The target was the Gnk2-homologous domain of Arabidopsis thaliana cysteine-rich receptor-like protein kinase 22: IEPQYLVLNTATIASDLTDFKNIWEDLTSRTITAASAARSTPSSSDNHYRVDFANLTKFQNIYALMQCTPDISSDECNNCLQRGVLEYQSCCGNNTGGYVMRPICFFRWQLFTF

The starting design was a 75-residue minibinder: ENPDDVNYEVKERLEKLLSGEATYSKKELKELLKRYEKSYKEEMKYLKDFGGEAYEVFKDEYKRLKKKLEKAINQ

Predicted complex (target, then binder):
């Protein structure tokens, strides 16, 4: 069982969007933190799940979705998602979307709402 | 074919149809739907095992966008 699967779309962010990296990193960081927080409620299982967004330009938002499996700790979820985001950035940080699937966590971002 | 490229193409064409910015033939939309169904099957091979809300979001998105494509094809 391979530990990771990565898909990205082939279009790239315009090179003159100087704030893209900072906005993207802020979005993914706070989404990781929120998804890692383990919560149980009477109406749901603990799912380590979060969707969030940021304004990239006046007319364009970016959207992130993150999830870990429910059977791991908040620290394990945080570590798994951070590794996924880092691997995406090292490969593919200028593409306009994509996702990383690891055995215990999942990260996706795109230019469209979920 | 890259499944996320197909996902983006479906969303872009539906947006252009709604805005009146573009039109597409029935044949073009049927071909896009075929590609979308194929890419969805590929994505679901991995997401089914992962499960959870991410799986449900992908599944619901597919159902919703497929329905919109079918409506456009039949108009």
């Amino acid at each position: 069982i391979e530990p990771q699967y990565l898909v990205l779309n082939t279009a790239t962010i315009a090179s003159d969007l100087t704030d893209f990296k900072n906005i993207w990193e802020d979005l993914t960081s706070r989404t990781i933190t929120a998804a890692s927080a383990a919560r149980s409620t009477p109406s749901s299982s603990d799912n380590h799940y979060r969707v969030d967004f940021a304004n990239l330009t006046k007319f364009q938002n970016i959207y992130a979705l993150m999830q870990c499996t429910p059977d791991i700790s908040s620290d394990e979820c945080n570590n798994c998602l951070q590794r996924g985001v880092l691997e995406y950035q090292s490969c593919c940080g200028n593409n306009t979307g994509g996702y990383v699937m690891r055995p215990i966590c999942f990260f996706r971002w795109q230019l469209f709402t979920f | 074919e890259n499944p996320d490229d197909v996902n983006y193409e479906v969303k872009e064409r539906l947006e252009k149809l709604l805005s009146g910015e573009a039109t597409y033939s029935k044949k073009e939309l049927k071909e896009l739907l075929k590609r979308y169904e194929k890419s969805y099957k590929e994505e679901m091979k991995y997401l089914k095992d992962f499960g959870g809300e991410a799986y449900e979001v992908f599944k619901d998105e597919y159902k919703r966008l497929k329905k919109k494509l079918e409506k456009a094809i039949n108009q």

The site lay across the target's strands and neighbouring loops. The binder's first helix ran along target Asn9, Thr10 and Phe112, while its second and third helices covered a patch including target Tyr99, Met101 and Phe106, flanked by Gln67 and Arg108. All structures and binding effects described here were computed, not measured. Each mutant was compared with the baseline, the best design up to that point.

The first edit, F58Y, added a hydroxyl to a binder ring that rested against target Tyr99, Phe106 and Arg108. Computed binding went down sharply. The mutant could not be placed reliably on the target, so the reason is a guess: this largely nonpolar spot may have offered the hydroxyl neither room nor a partner.

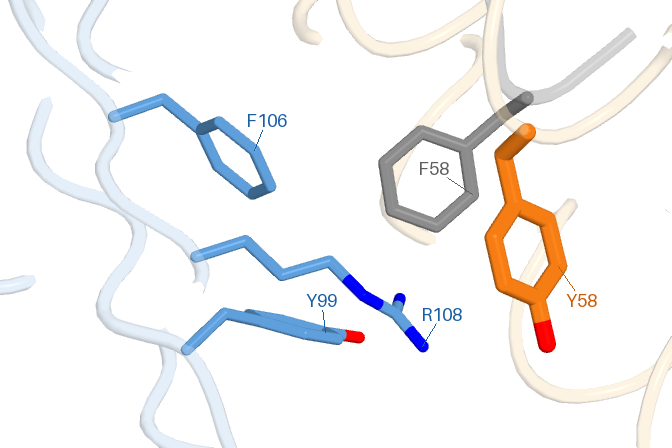
F58Y beside target Tyr99, Phe106 and Arg108, with the old side chain in gray, the new one in orange and the target's residues in blue. Each close-up shows one of several predicted models, with close polar atoms joined by dashes; the text counts only contacts that most of the models share.

E43W replaced a helix 2 glutamate that lay against target Tyr99 and hydrogen-bonded to it. The edit was predicted to be very harmful, and no trustworthy binding mode emerged. Tryptophan cannot accept a hydrogen bond as a carboxylate does, which may have mattered here.

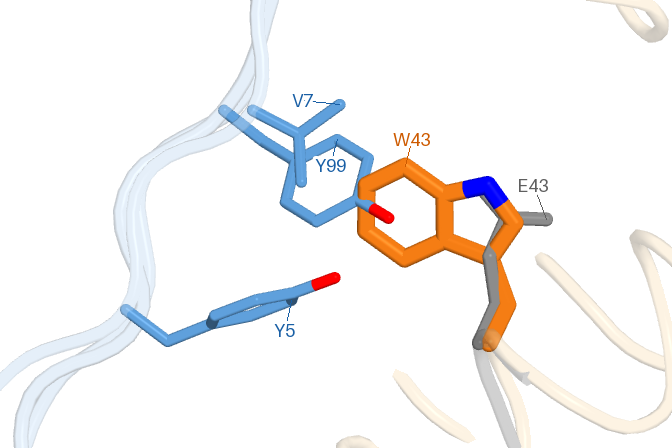
E43W, laid onto the earlier design's pose, with target Tyr5, Val7 and Tyr99.

F58W put a larger ring in place of the binder phenylalanine touching target Tyr99, Phe106 and Arg108. Computed binding fell, and the complex was again uncertain. As with tyrosine, the added size or polarity may have spoiled a close fit.

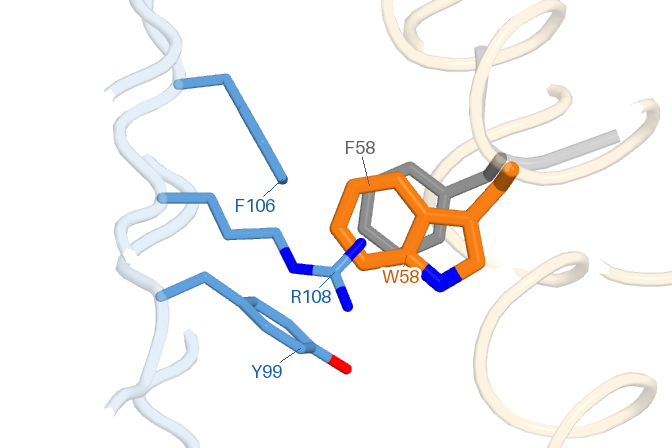
F58W with target Tyr99, Phe106 and Arg108.

Binder Phe50 was nestled among target Gln67, Cys68, Thr69, Ile104, Cys105 and Phe106, and F50Y gave it a hydroxyl. This was predicted to be severely harmful. There was no dependable structure to inspect, but a ring so enclosed probably had little space for a polar addition at its tip.

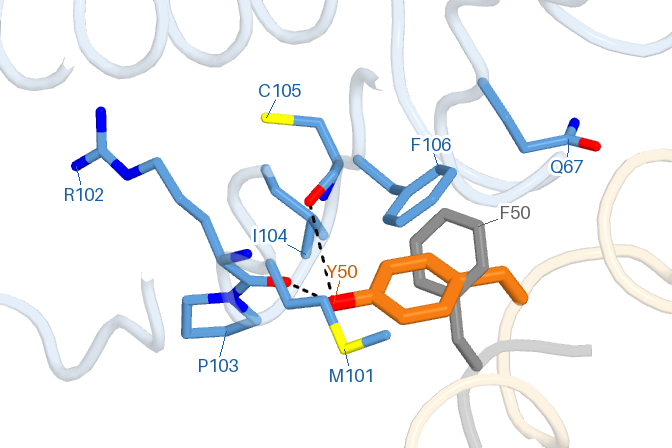
F50Y among target Gln67, Met101, Ile104, Cys105 and Phe106.

Y46I exchanged a helix 2 tyrosine, which touched target Tyr5 and Met101, for a branched aliphatic residue. Computed binding went up, and this mutant became the baseline. Isoleucine kept both contacts. Nearby, binder Phe50 gained target Met101 and left Thr69, while binder Leu47 lost Met101. The smaller side chain may have let this hydrophobic cluster settle more comfortably.

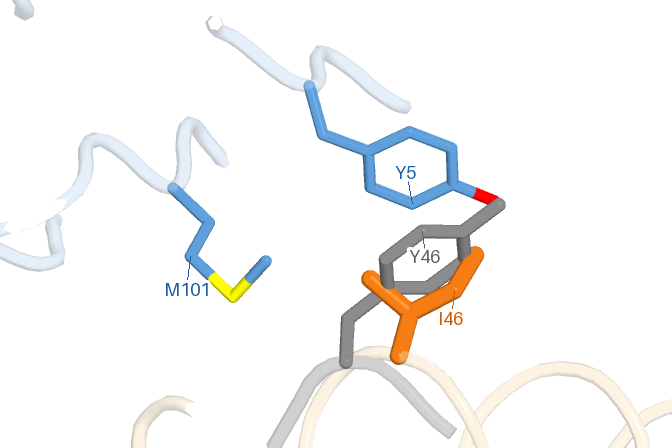
Y46I with target Tyr5 and Met101.

E61A removed the helix 3 carboxylate that formed a salt bridge with target Arg108. The prediction was that this was harmful. Alanine only grazed target Phe114, and Arg108 paired with binder Asp4 and Glu43 instead. Those substitute bridges apparently did not make up for the original, suggesting that the placement of a charge mattered as well as its sign.

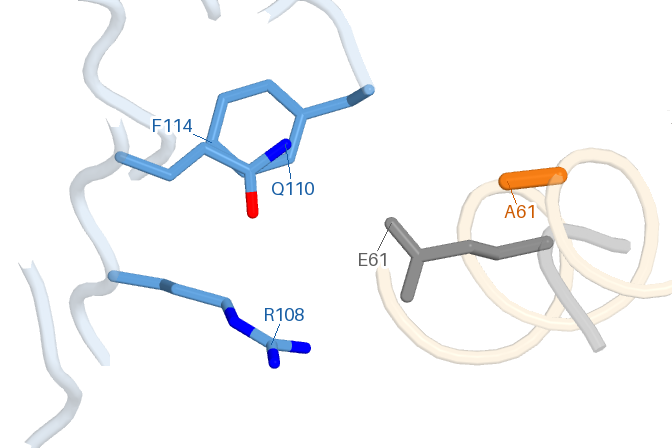
E61A with target Arg108, Gln110 and Phe114.

Binder Glu53 leaned on target Tyr49 and shared a backbone hydrogen bond with target Gln67. With E53S, computed binding dropped. Serine preserved both interactions, so the contacts did not explain the loss. Glutamate may have covered the tyrosine better, or helped by favoring helix more than serine does.

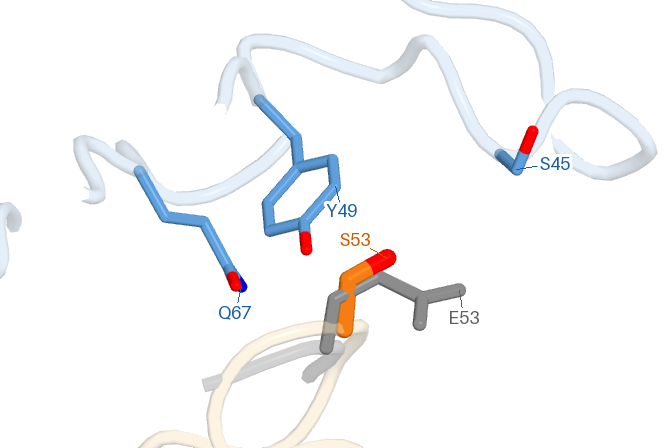
E53S with target Ser45, Tyr49 and Gln67.

F50D placed a short acid where the binder's ring now met target Gln67, Met101, Ile104, Cys105 and Phe106. Computed binding went down steeply, with no reliable docking arrangement. Aspartate would likely have left the hollow underfilled while paying a high price to shed its water.

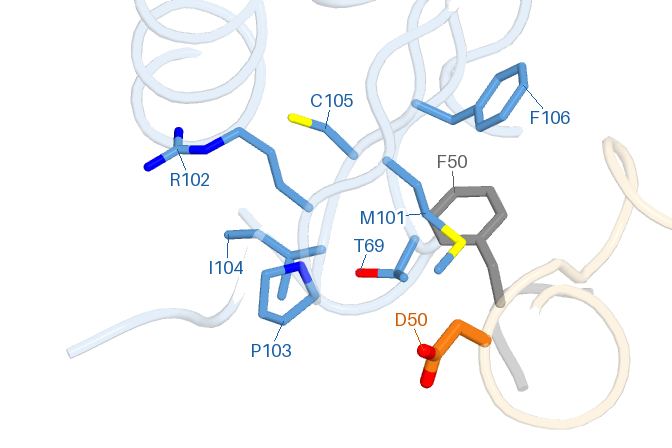
F50D, laid onto the earlier design's pose, with target Met101, Ile104, Cys105 and Phe106.

Near the binder's N terminus, N2L replaced a loop asparagine that hydrogen-bonded to the backbone of target Leu8. It was predicted to be highly harmful. Leucine, whose side chain cannot make that bond, merely brushed target Leu6, Cys91 and Cys92. Binder Asp5 also lost its hydrogen bonds to target Thr10, so the asparagine probably helped hold this whole end in register.

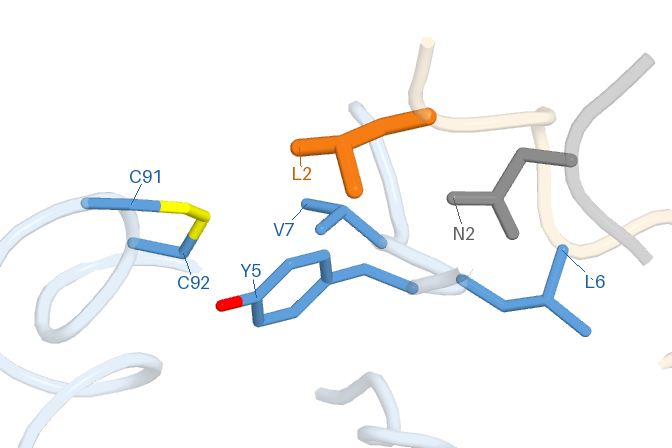
N2L, with the old binder laid onto the new pose, near target Leu6, Cys91 and Cys92.

F50L kept a hydrophobic side chain in the hollow lined by target Gln67, Met101, Ile104, Cys105 and Phe106. Computed binding declined. Of those five residues, leucine reached only Phe106. It did less damage than tyrosine or aspartate had, which suggested that the site needed both a nonpolar group and the reach of a phenyl ring.

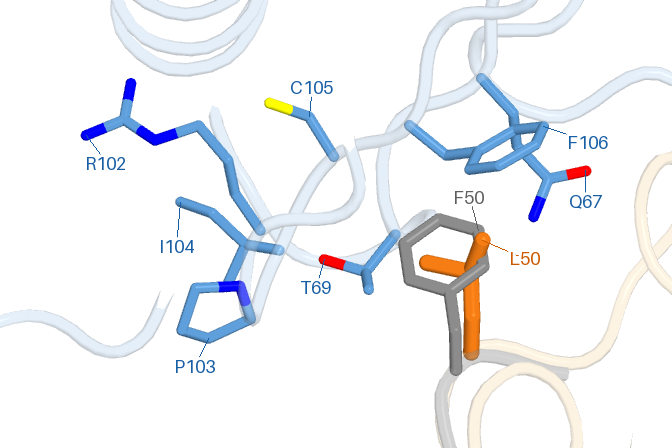
F50L with target Gln67, Ile104, Cys105 and Phe106.

Binder Lys11, on helix 1, touched target Phe112 and hydrogen-bonded to target Gln110, with its positive charge close to target Arg108. K11Q was predicted to be helpful and joined Y46I in the baseline. Glutamine kept the Phe112 contact, binder Glu61 took over the bond to Gln110, and binder Arg64 bonded to the backbone of target Phe114. Relief of charge repulsion was the likely benefit, apparently outweighing a few contacts lost by binder Tyr8 and Ile46.

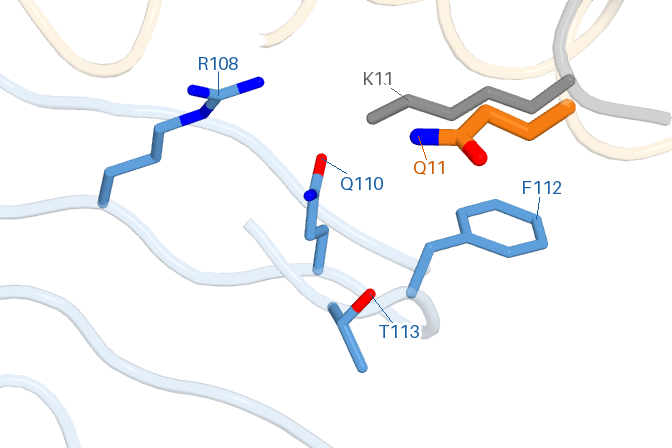
K11Q with target Arg108, Gln110 and Phe112.

E53D shortened the binder glutamate beside target Tyr49 and Gln67 by one carbon while keeping its charge. Computed binding went down. Both interactions survived, as they had with serine. Negative charge alone was evidently not enough, leaving length or helix preference as plausible explanations.

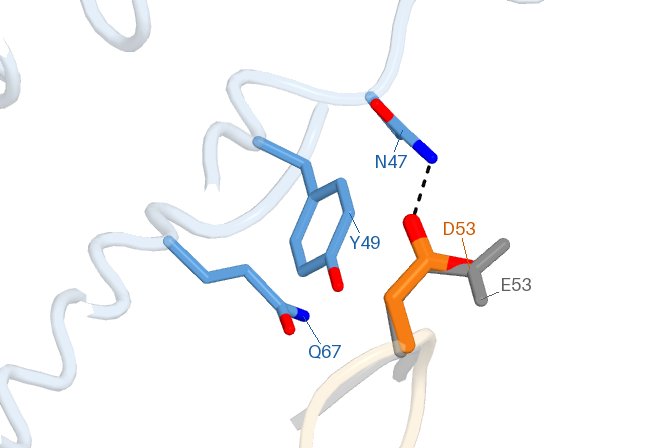
E53D with target Asn47, Tyr49 and Gln67.

F58E put an acid in place of the binder ring that lay against target Tyr99, Phe106 and Arg108. The result was a large fall in computed binding. Glutamate did form a salt bridge with Arg108, but it touched neither aromatic residue. An ion pair seemed a poor exchange for that hydrophobic packing.

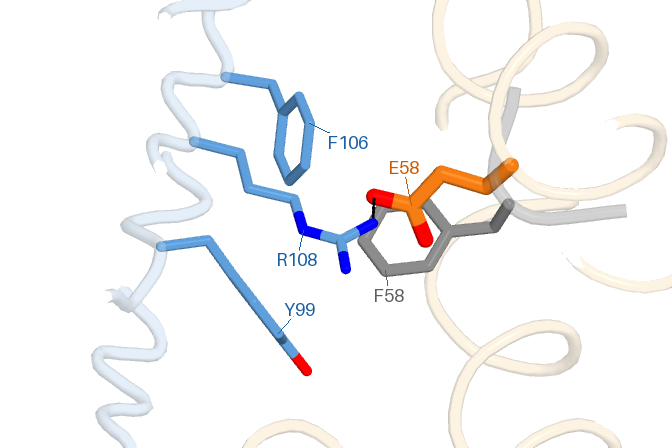
F58E with target Tyr99, Phe106 and Arg108.

D4S altered a helix 1 aspartate that touched target Asn9 and hydrogen-bonded to it. Computed binding rose, and the edit was carried forward with Y46I and K11Q. Serine kept the hydrogen bond, and binder Tyr8 regained contact with target Asn9 and Thr96, although binder Pro3 and Glu15 lost target Val7 and Phe112, respectively. A small neutral residue may have supplied the same bond with less crowding or a lower cost of shedding water.

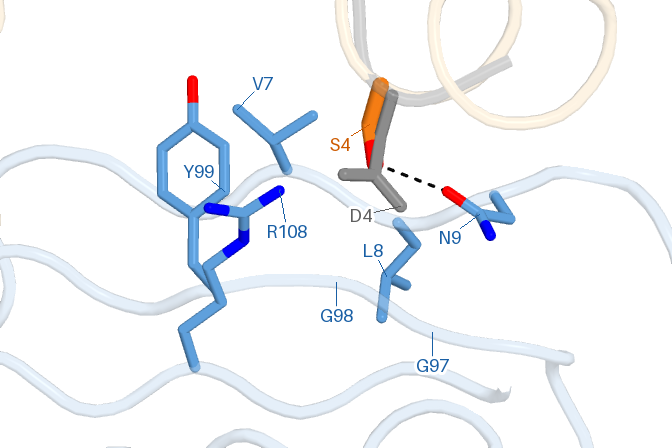
D4S with target Leu8, Asn9, Gly98 and Arg108.

E43M swapped the binder glutamate bonded to target Tyr99 for a flexible, nonpolar chain of similar length. It was predicted to be strongly harmful, and the binder's position became uncertain. Since slender methionine fared as poorly as bulky tryptophan, loss of the carboxylate was a likelier cause than size.

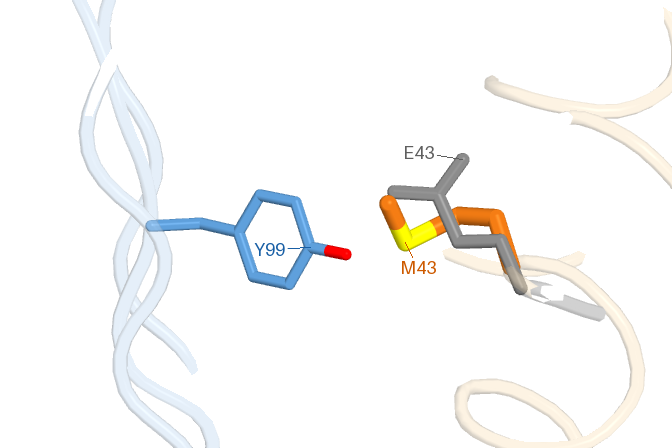
E43M, laid onto the earlier design's pose, with target Tyr99.

E53G removed the binder side chain resting on target Tyr49, at the position sharing a backbone bond with target Gln67. Computed binding decreased. The bond remained, but the Tyr49 contact disappeared. Glycine, serine and aspartate are all shorter than glutamate and poorer helix formers, so either property could account for the three results.

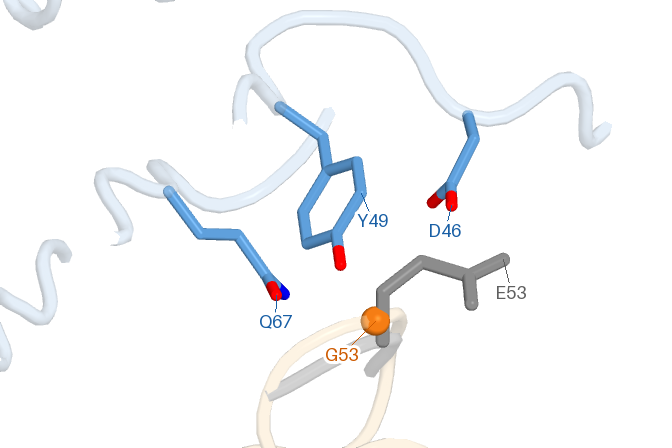
E53G with target Asp46, Tyr49 and Gln67.

F58Y was then made on the updated baseline, where binder Phe58 still met target Tyr99, Phe106 and Arg108. It was predicted to be harmful, though less so than before. This time the complex could be modelled: tyrosine kept Phe106 and Arg108, but both it and binder Leu47 lost touch with target Tyr99. The hydroxyl may have nudged the packing away from that ring.

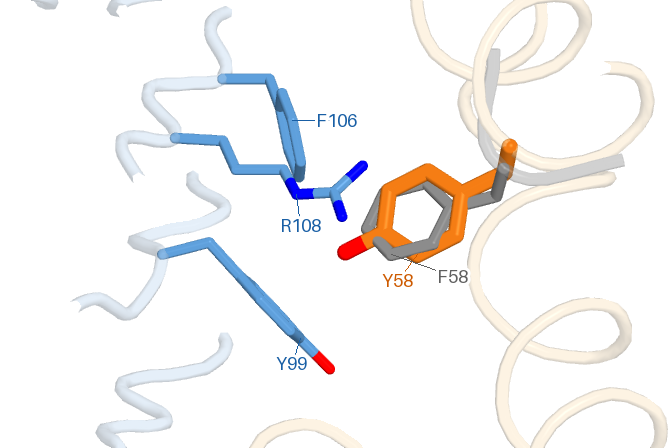
F58Y on the updated baseline, with target Tyr99, Phe106 and Arg108.

N7P changed a helix 1 asparagine that only skimmed target Arg108 and Gln110. Computed binding went down heavily. Proline remained at the fringe of Arg108, but binder Tyr8 lost target Asn9, and binder Glu43 lost target Tyr99 altogether. Proline lacks the amide hydrogen that helices rely on, so a local distortion probably spread across the interface.

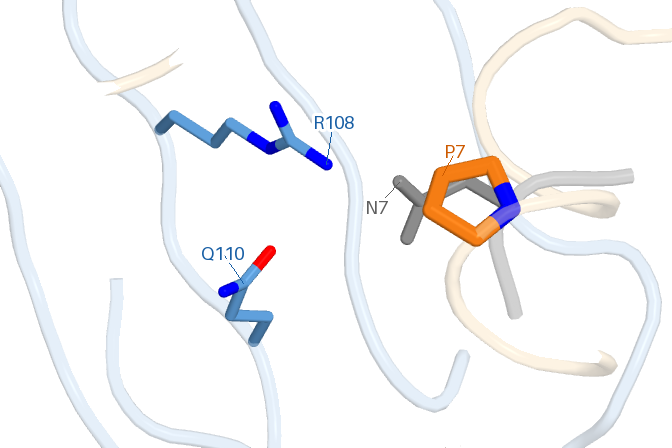
N7P with target Arg108 and Gln110.

The best design overall combined D4S, K11Q and Y46I. Its computed binding was far above that of the starting design, and its interface was predicted with confidence: ENPSDVNYEVQERLEKLLSGEATYSKKELKELLKRYEKSYKEEMKILKDFGGEAYEVFKDEYKRLKKKLEKAINQ

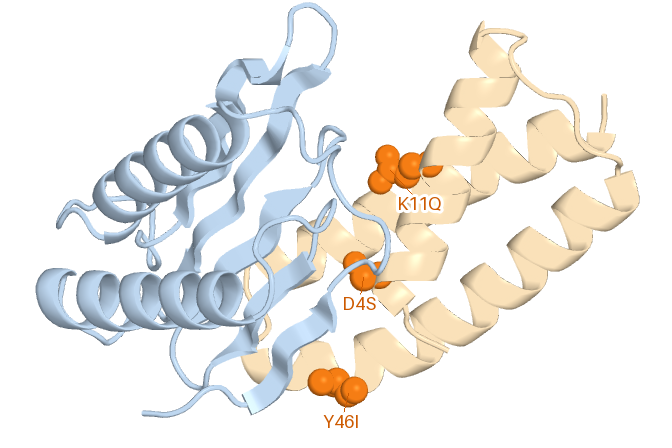
The final complex, with the target in pale blue, the binder in pale orange and the side chains that differ from the start as orange spheres.

The predictions favored a hydrophobic centre built on two binder phenylalanines: Phe50 among target Gln67, Met101, Ile104, Cys105 and Phe106, and Phe58 against target Tyr99, Phe106 and Arg108. Every replacement tried at either position lowered computed binding. Beside them, isoleucine was preferred to tyrosine at binder position 46, facing target Tyr5.

Around that centre, the predictions favored specific polar partners: binder Glu43 for target Tyr99, binder Glu61 for target Arg108 and Gln110, and binder Asn2 for the backbone of target Leu8. Glutamate also suited binder position 53, over target Tyr49, better than the shorter residues tried. On helix 1, neutral polar side chains were preferred at positions 4 and 11, with serine bonding to target Asn9 and glutamine resting on target Phe112. Binder Asp5, Tyr8, Leu47, Ala54 and Val57 also made contacts but were never varied. The features to avoid, by these predictions, were a positive charge at binder position 11 near target Arg108, hydroxyls or acids in the two phenylalanine sites, nonpolar replacements for the polar anchors, and proline at position 7 of the first helix.